Engineer: The target is a winged helix-turn-helix domain-containing protein from Nocardioides.

Target sequence: MIAVQDVLVDPVARRVWRAGEEIVLSRMEFDLMHALISRAGEIVSRDELMRQVWGATFYTSSKTIDVHLGWVRRKLGDDSRDPTLIRTVRGRGLRFEPGAEGSAASHG

Starting minibinder: GLTRKEVLDLFMEEMRPEFEEFGLTEAQVKDFRESSEYLYRMEPYEGGGPDPDEPLDDEEIREYFDLFALAFRLFVAELRQ

The two are predicted to dock like this:
């Protein structure tokens, strides 16, 4: 189980919940979501996402990621003018936001 | 010029024979349309994109048609899993 903010992902069962409500994602939507949330707080480049999720070894449309990002955001309800779950970092890539808890926890 | 919503409306009308040929249910067509609305409301750039209600020029209209065509190809490909 991966838990970041109010999103919970079971990568074995391929199931996702937002604030306790299950969200049904397509195979590719789940793979994009999983790639981002498993590296929450890290900026993941579009090139890396294309390789990891779509297996692209040569140029395909970069808009493929943008299409799936829009679809994932809709289903998660992350559609505000200031998205709180998945942000685009201009010129660098995408980041699943870890929330305050992920950066503050330091426990021996 | 057409707005992004009007371009999507036109795309959905132009693609009706293709939706039927691929055997999409009404629920699948509705899902595709609703998913595609997020493509122009949720721009990929940090800090938001252009005003979604602003009319497009001819080049932008073509670009949105191409975007929706890509989205349709991806939507259909993922149904075949």

Analyst: All structures and binding effects here are predictions rather than measurements, and may be mistaken.

Engineer: The first round is L74M. What does the binder's L74 touch, and how does methionine fare?

Analyst: L74, on helix 3, rests against the target's T64, V67, H68 and W71. The variant is predicted to bind worse, with no reliable placement on the target. This largely hydrophobic patch probably suits leucine's shape better than a longer, more flexible chain.

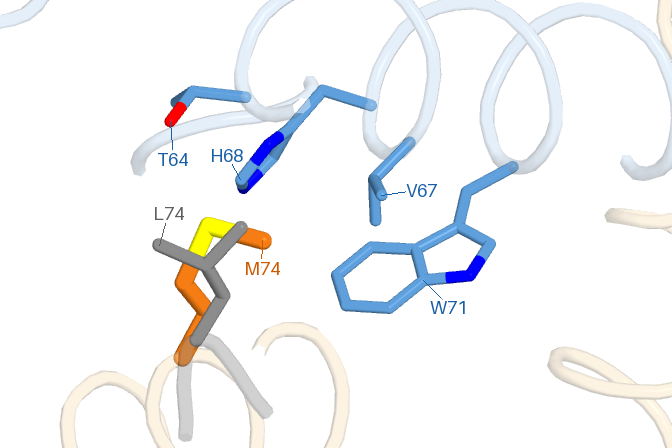
L74M beside the target's T64, V67, H68 and W71, with the old side chain gray, the new one orange and target residues blue. In every panel, a dashed line is a polar contact in that particular model; the discussion ignores those that don't recur across predictions.

Engineer: What about E43L, on helix 2?

Analyst: E43 only grazes the target's R73. Predicted binding is essentially unchanged, so the starting design remains the incumbent. Leucine meets the target's D66 while the binder's Y38 loses the target's R74, changes that may offset each other.

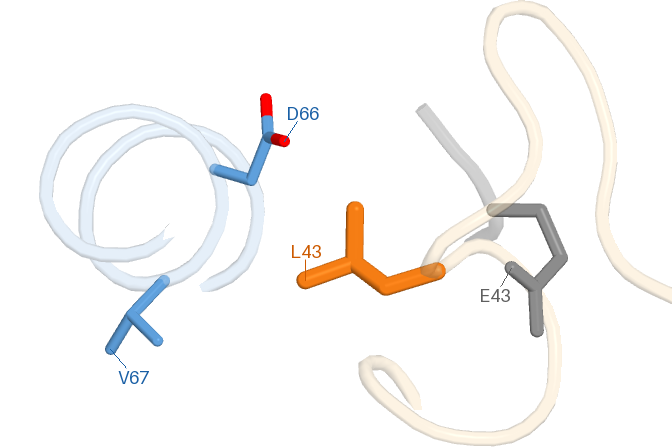
E43L with the target's D66 and V67.

Engineer: And D31E+L74A+E78N?

Analyst: D31 forms a salt bridge with the target's R74, and L74 covers its patch. E78 hydrogen-bonds to the target's S26 and H68 and touches M28. The predicted effect is strongly negative, and no dependable complex emerges. Lost helix 3 contacts could explain it, but the replacements cannot be separated.

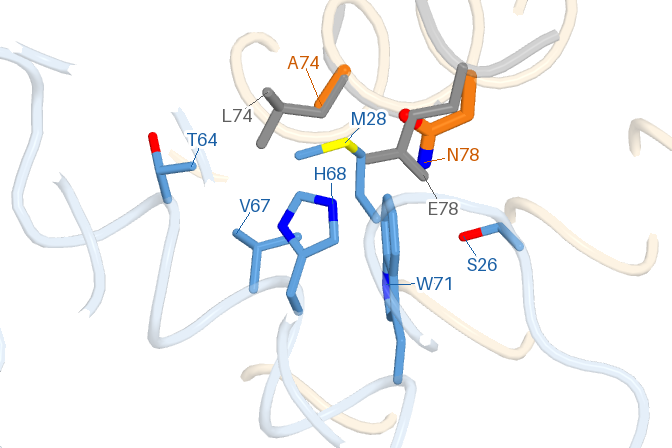
E78N+L74A laid onto the earlier pose, with the target's S26, M28, T64, V67, H68 and W71.

Engineer: How does E21R do, on helix 1?

Analyst: E21 has no lasting contact with the target. The variant is predicted to bind better and becomes the incumbent. Arginine makes no lasting contact either, so the interface does not explain the gain.

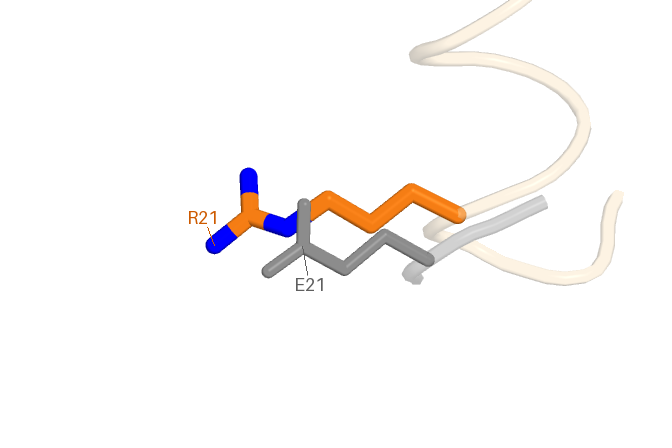
E21R, with no target residue close enough to draw.

Engineer: Next comes D31E+P44S+F75L.

Analyst: D31 pairs with the target's R74, P44 makes no steady contact, and F75 leans on the target's W71. This combination is predicted to bind far better, and all three replacements join E21R in the incumbent.

E31 keeps the salt bridge, S44 stays clear, and L75 just brushes W71. The binder's E43 and E46 gain salt bridges to the target's K63 and R73 respectively, though E43 also nears the target's acidic D66. The binder's S35 loses W71 and R74, and its E78 loses M28. Removing proline may let helix 2 settle differently, but no single replacement can take the credit.

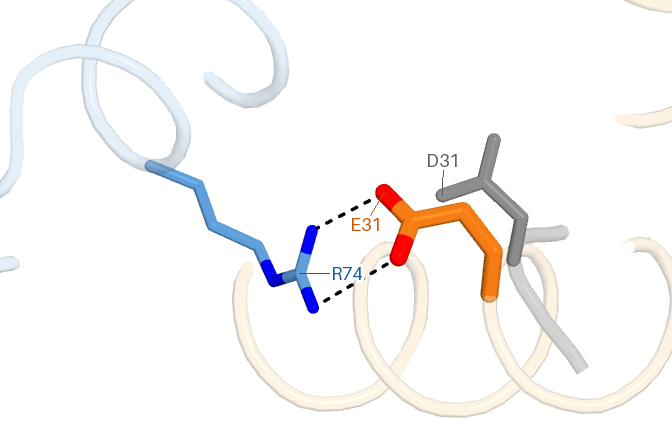
D31E with the target's R74.

Engineer: What happens with F11L?

Analyst: F11, on helix 1, has no steady target contact. The predicted effect is negative. Leucine makes no contact either, yet the binder shifts. Its Y38 loses the target's G70 and R74, and its R41 approaches the target's like-charged R46, although S35 and Y40 gain hydrogen bonds. Phenylalanine may support the fold that positions helix 2.

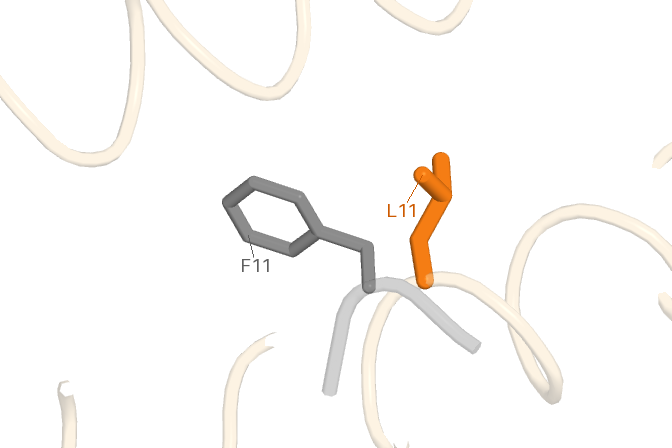
F11L, with no target residue near enough to show.

Engineer: And E34Y+M42Q+L74S?

Analyst: E34 pairs with the target's R74, M42 lies against the target's D66, L69, G70 and R73, and L74 holds its patch. The variant is predicted to bind much worse. Y34 touches R74 and hydrogen-bonds to the target's D79, but Q42 makes only glancing contacts and S74 keeps just W71. Losing a salt bridge and two hydrophobic side chains together probably outweighs the new bond.

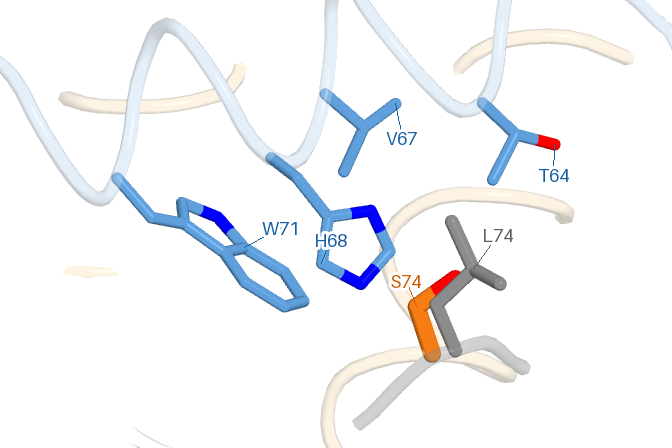
L74S with the target's T64, V67, H68 and W71.

Engineer: What of Y38M+E43G+L67M?

Analyst: Y38 nestles against the target's G70, R73, R74 and S80, hydrogen-bonding to the backbone of D78 and S80. E43 pairs with the target's K63, and L67 grazes its V67. The predicted effect is heavily negative, leaving the placement uncertain. Methionine lacks tyrosine's ring and hydroxyl, and glycine can loosen a helix, so several causes are plausible.

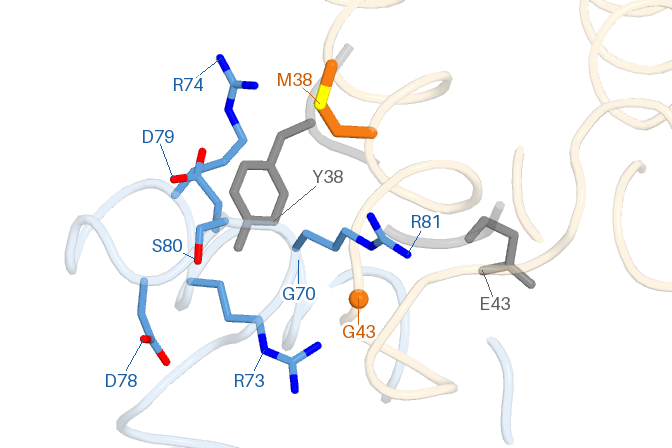
Y38M+E43G with the target's G70, R73, R74, D78, D79, S80 and R81.

Engineer: Does D66E on the binder's helix 3 matter?

Analyst: That aspartate has no steady target contact. The predicted effect is neutral, and the incumbent stays. Glutamate keeps the charge and likewise finds no partner, which probably explains the indifference.

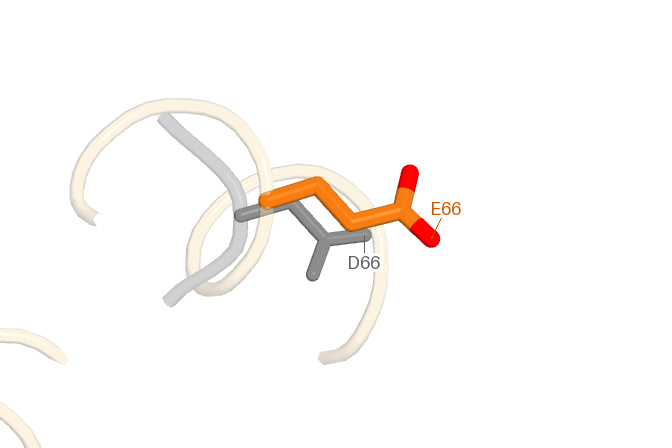
The binder's D66E, with no target residue in drawing range.

Engineer: How about E43D+P50A+L70K?

Analyst: E43 sits by the target's K63 and D66, P50 skims its R81 from a loop, and L70 touches its K63 and V67. Predicted binding holds about level, so none is kept. D43 and A50 have no steady contacts, while K70 hydrogen-bonds to the target's T64. That bond may compensate for what is lost.

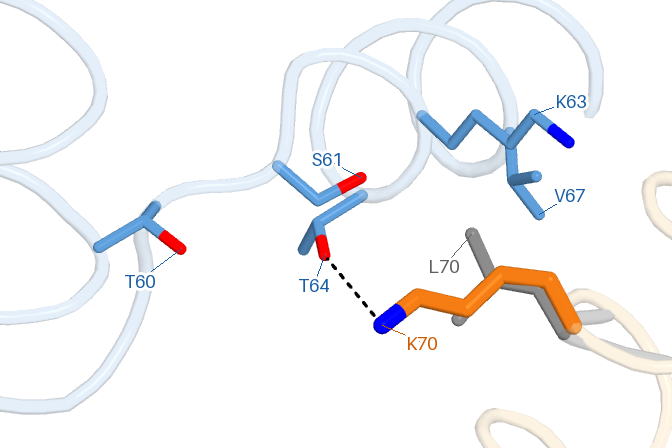
L70K with the target's T60, S61, K63, T64 and V67.

Engineer: Now E43R+E46V+L74I.

Analyst: E43 pairs with the target's K63. E46 pairs with its R73 and hydrogen-bonds to its T88, while L74 occupies the usual patch. This variant is predicted to bind far worse and finds no convincing position. Both salt bridges are forfeited, and isoleucine branches closer to the backbone than leucine; either could hurt.

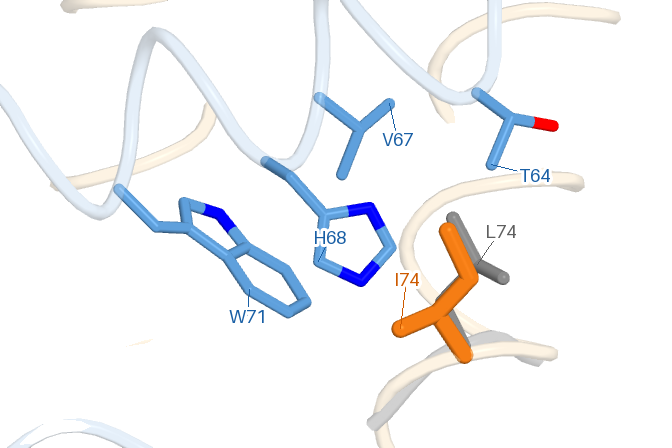
L74I with the target's T64, V67, H68 and W71.

Engineer: What does E34Y+L74N+E78Y do?

Analyst: E34 bridges to the target's R74, L74 holds its patch, and E78 hydrogen-bonds to the target's S26, near the like-charged E29. The predicted effect is sharply negative, with no trustworthy arrangement. Polar asparagine seems ill suited to V67 and W71, though the tyrosines may contribute.

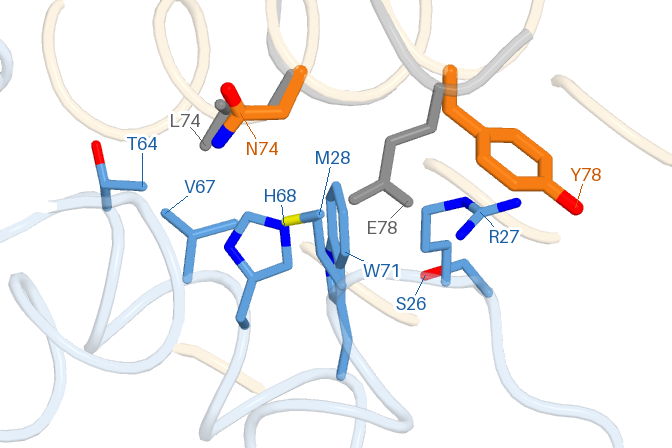
L74N+E78Y laid onto the earlier pose, with the target's S26, R27, M28, T64, V67, H68 and W71.

Engineer: And E78Y alone?

Analyst: Here only the glutamate bonded to the target's S26 changes. The design is predicted to bind much worse. Tyrosine touches the target's S26, H68 and W71 and hydrogen-bonds to H68, so the contacts do not readily explain the drop. The site may prefer a slimmer, charged side chain.

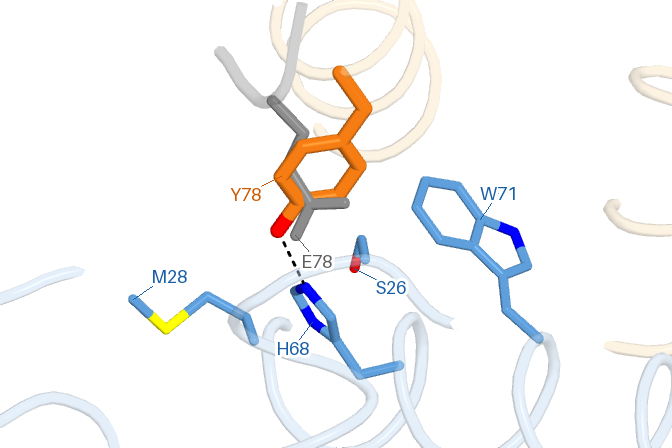
E78Y with the target's S26, M28, H68 and W71.

Engineer: What about Y45Q+E46D+A71I?

Analyst: Y45 lies on the target's S80 and R81, E46 engages its R73 and T88, and A71 meets its V67. The predicted effect is strongly negative, and the complex is poorly defined. Glutamine lacks the ring, aspartate may fall short, and isoleucine may crowd V67, but none is examined alone.

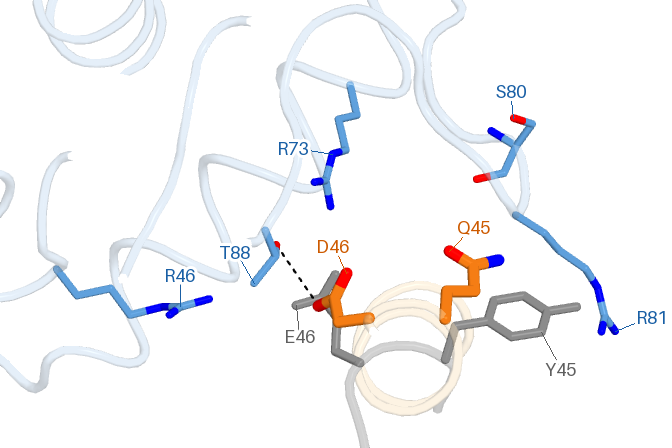
E46D+Y45Q with the target's R46, R73, S80, R81 and T88.

Engineer: How does L67E fare?

Analyst: The binder's L67, on helix 3, only brushes the target's V67. The variant is predicted to bind far worse, without a reliable placement. So light a contact hardly explains that. A charge may be costly beside this hydrophobic surface, or leucine may support the binder's own packing.

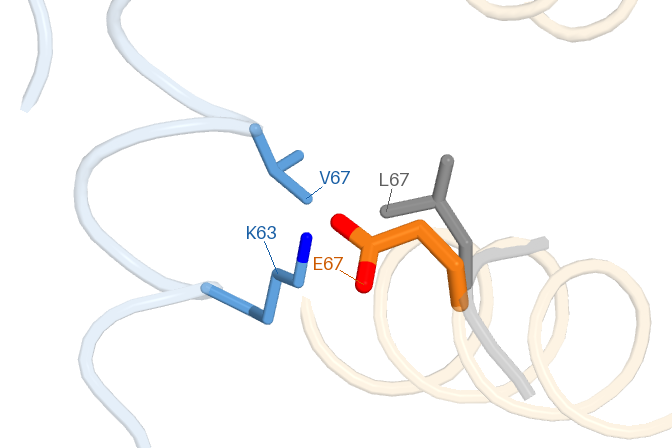
L67E laid onto the earlier pose, with the target's K63 and V67.

Engineer: And E34D+L39F+L74Q?

Analyst: E34 pairs with the target's R74, while L39 and L74 both touch its V67. The predicted effect is large and negative, and no credible complex appears. Shorter reach at 34, extra bulk at 39 and polarity at 74 are all possible causes.

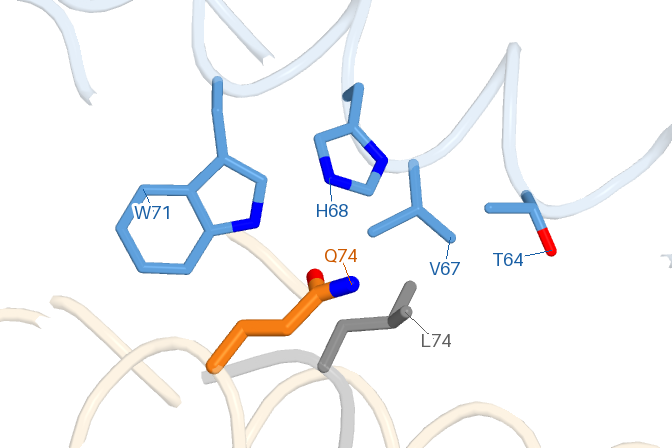
L74Q with the target's T64, V67, H68 and W71.

Engineer: What does E43L do in the present incumbent?

Analyst: E43 now pairs with the target's K63 but lies close to its acidic D66. The variant is predicted to bind better and takes over as incumbent. Leucine rests against D66, while the binder's L70 loses the target's V67. Trading repulsion for packing may be worth the salt bridge. That repulsion was absent when E43L made no difference, which suggests the surroundings decide its value.

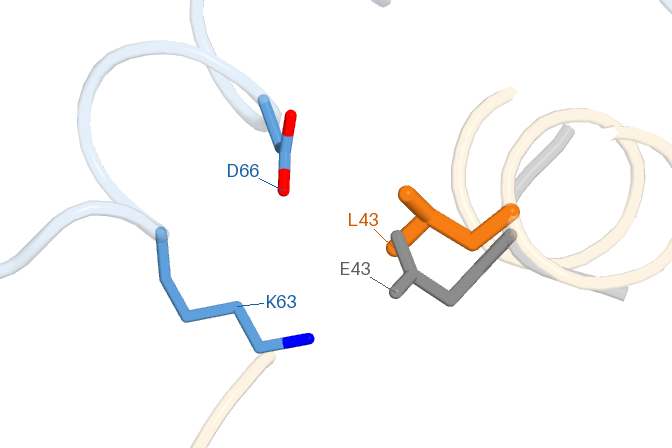
E43L with the target's K63 and D66.

Engineer: Which design is best overall?

Analyst: The one carrying E21R+D31E+E43L+P44S+F75L. It is predicted to bind far better than the start, with a confidently modelled interface.

Final sequence: GLTRKEVLDLFMEEMRPEFERFGLTEAQVKEFRESSEYLYRMLSYEGGGPDPDEPLDDEEIREYFDLFALAFRLLVAELRQ

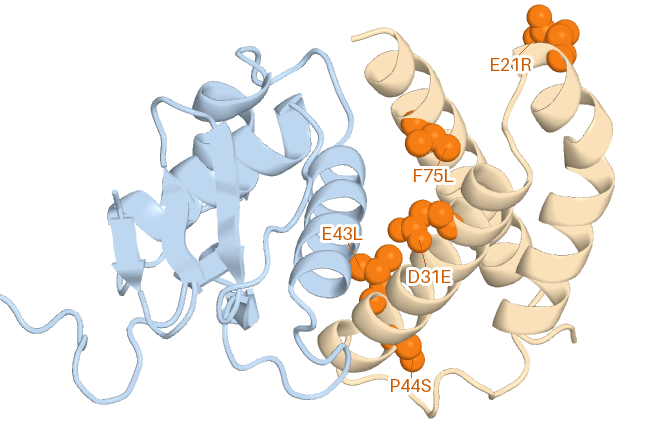
The final complex, with the target pale blue, the binder pale orange and side chains that differ from the start as orange spheres.

Engineer: So what does this target want from a binder?

Analyst: The predictions favor acids facing its arginines: binder E31 and E34 at target R74, and binder E46 at target R73 and T88. Along helix 2, they favor tyrosines at 38 and 45 near the target's S80, methionine at 42 against its L69 and G70, and leucines at 39 and 43 against its V67 and D66. Much of that rests on contacts and combined replacements.

On helix 3, they favor leucine at 74 against the target's T64, V67, H68 and W71, and glutamate at 78 bonding to its S26 and H68. A small residue at 71 seems suitable, while 70 appears more tolerant. Away from the interface, they favor F11 and R21.

They argue against tyrosine at 78, glutamate at 67 and replacing L74. Every variant altering that leucine is predicted to bind worse, although only methionine is examined alone.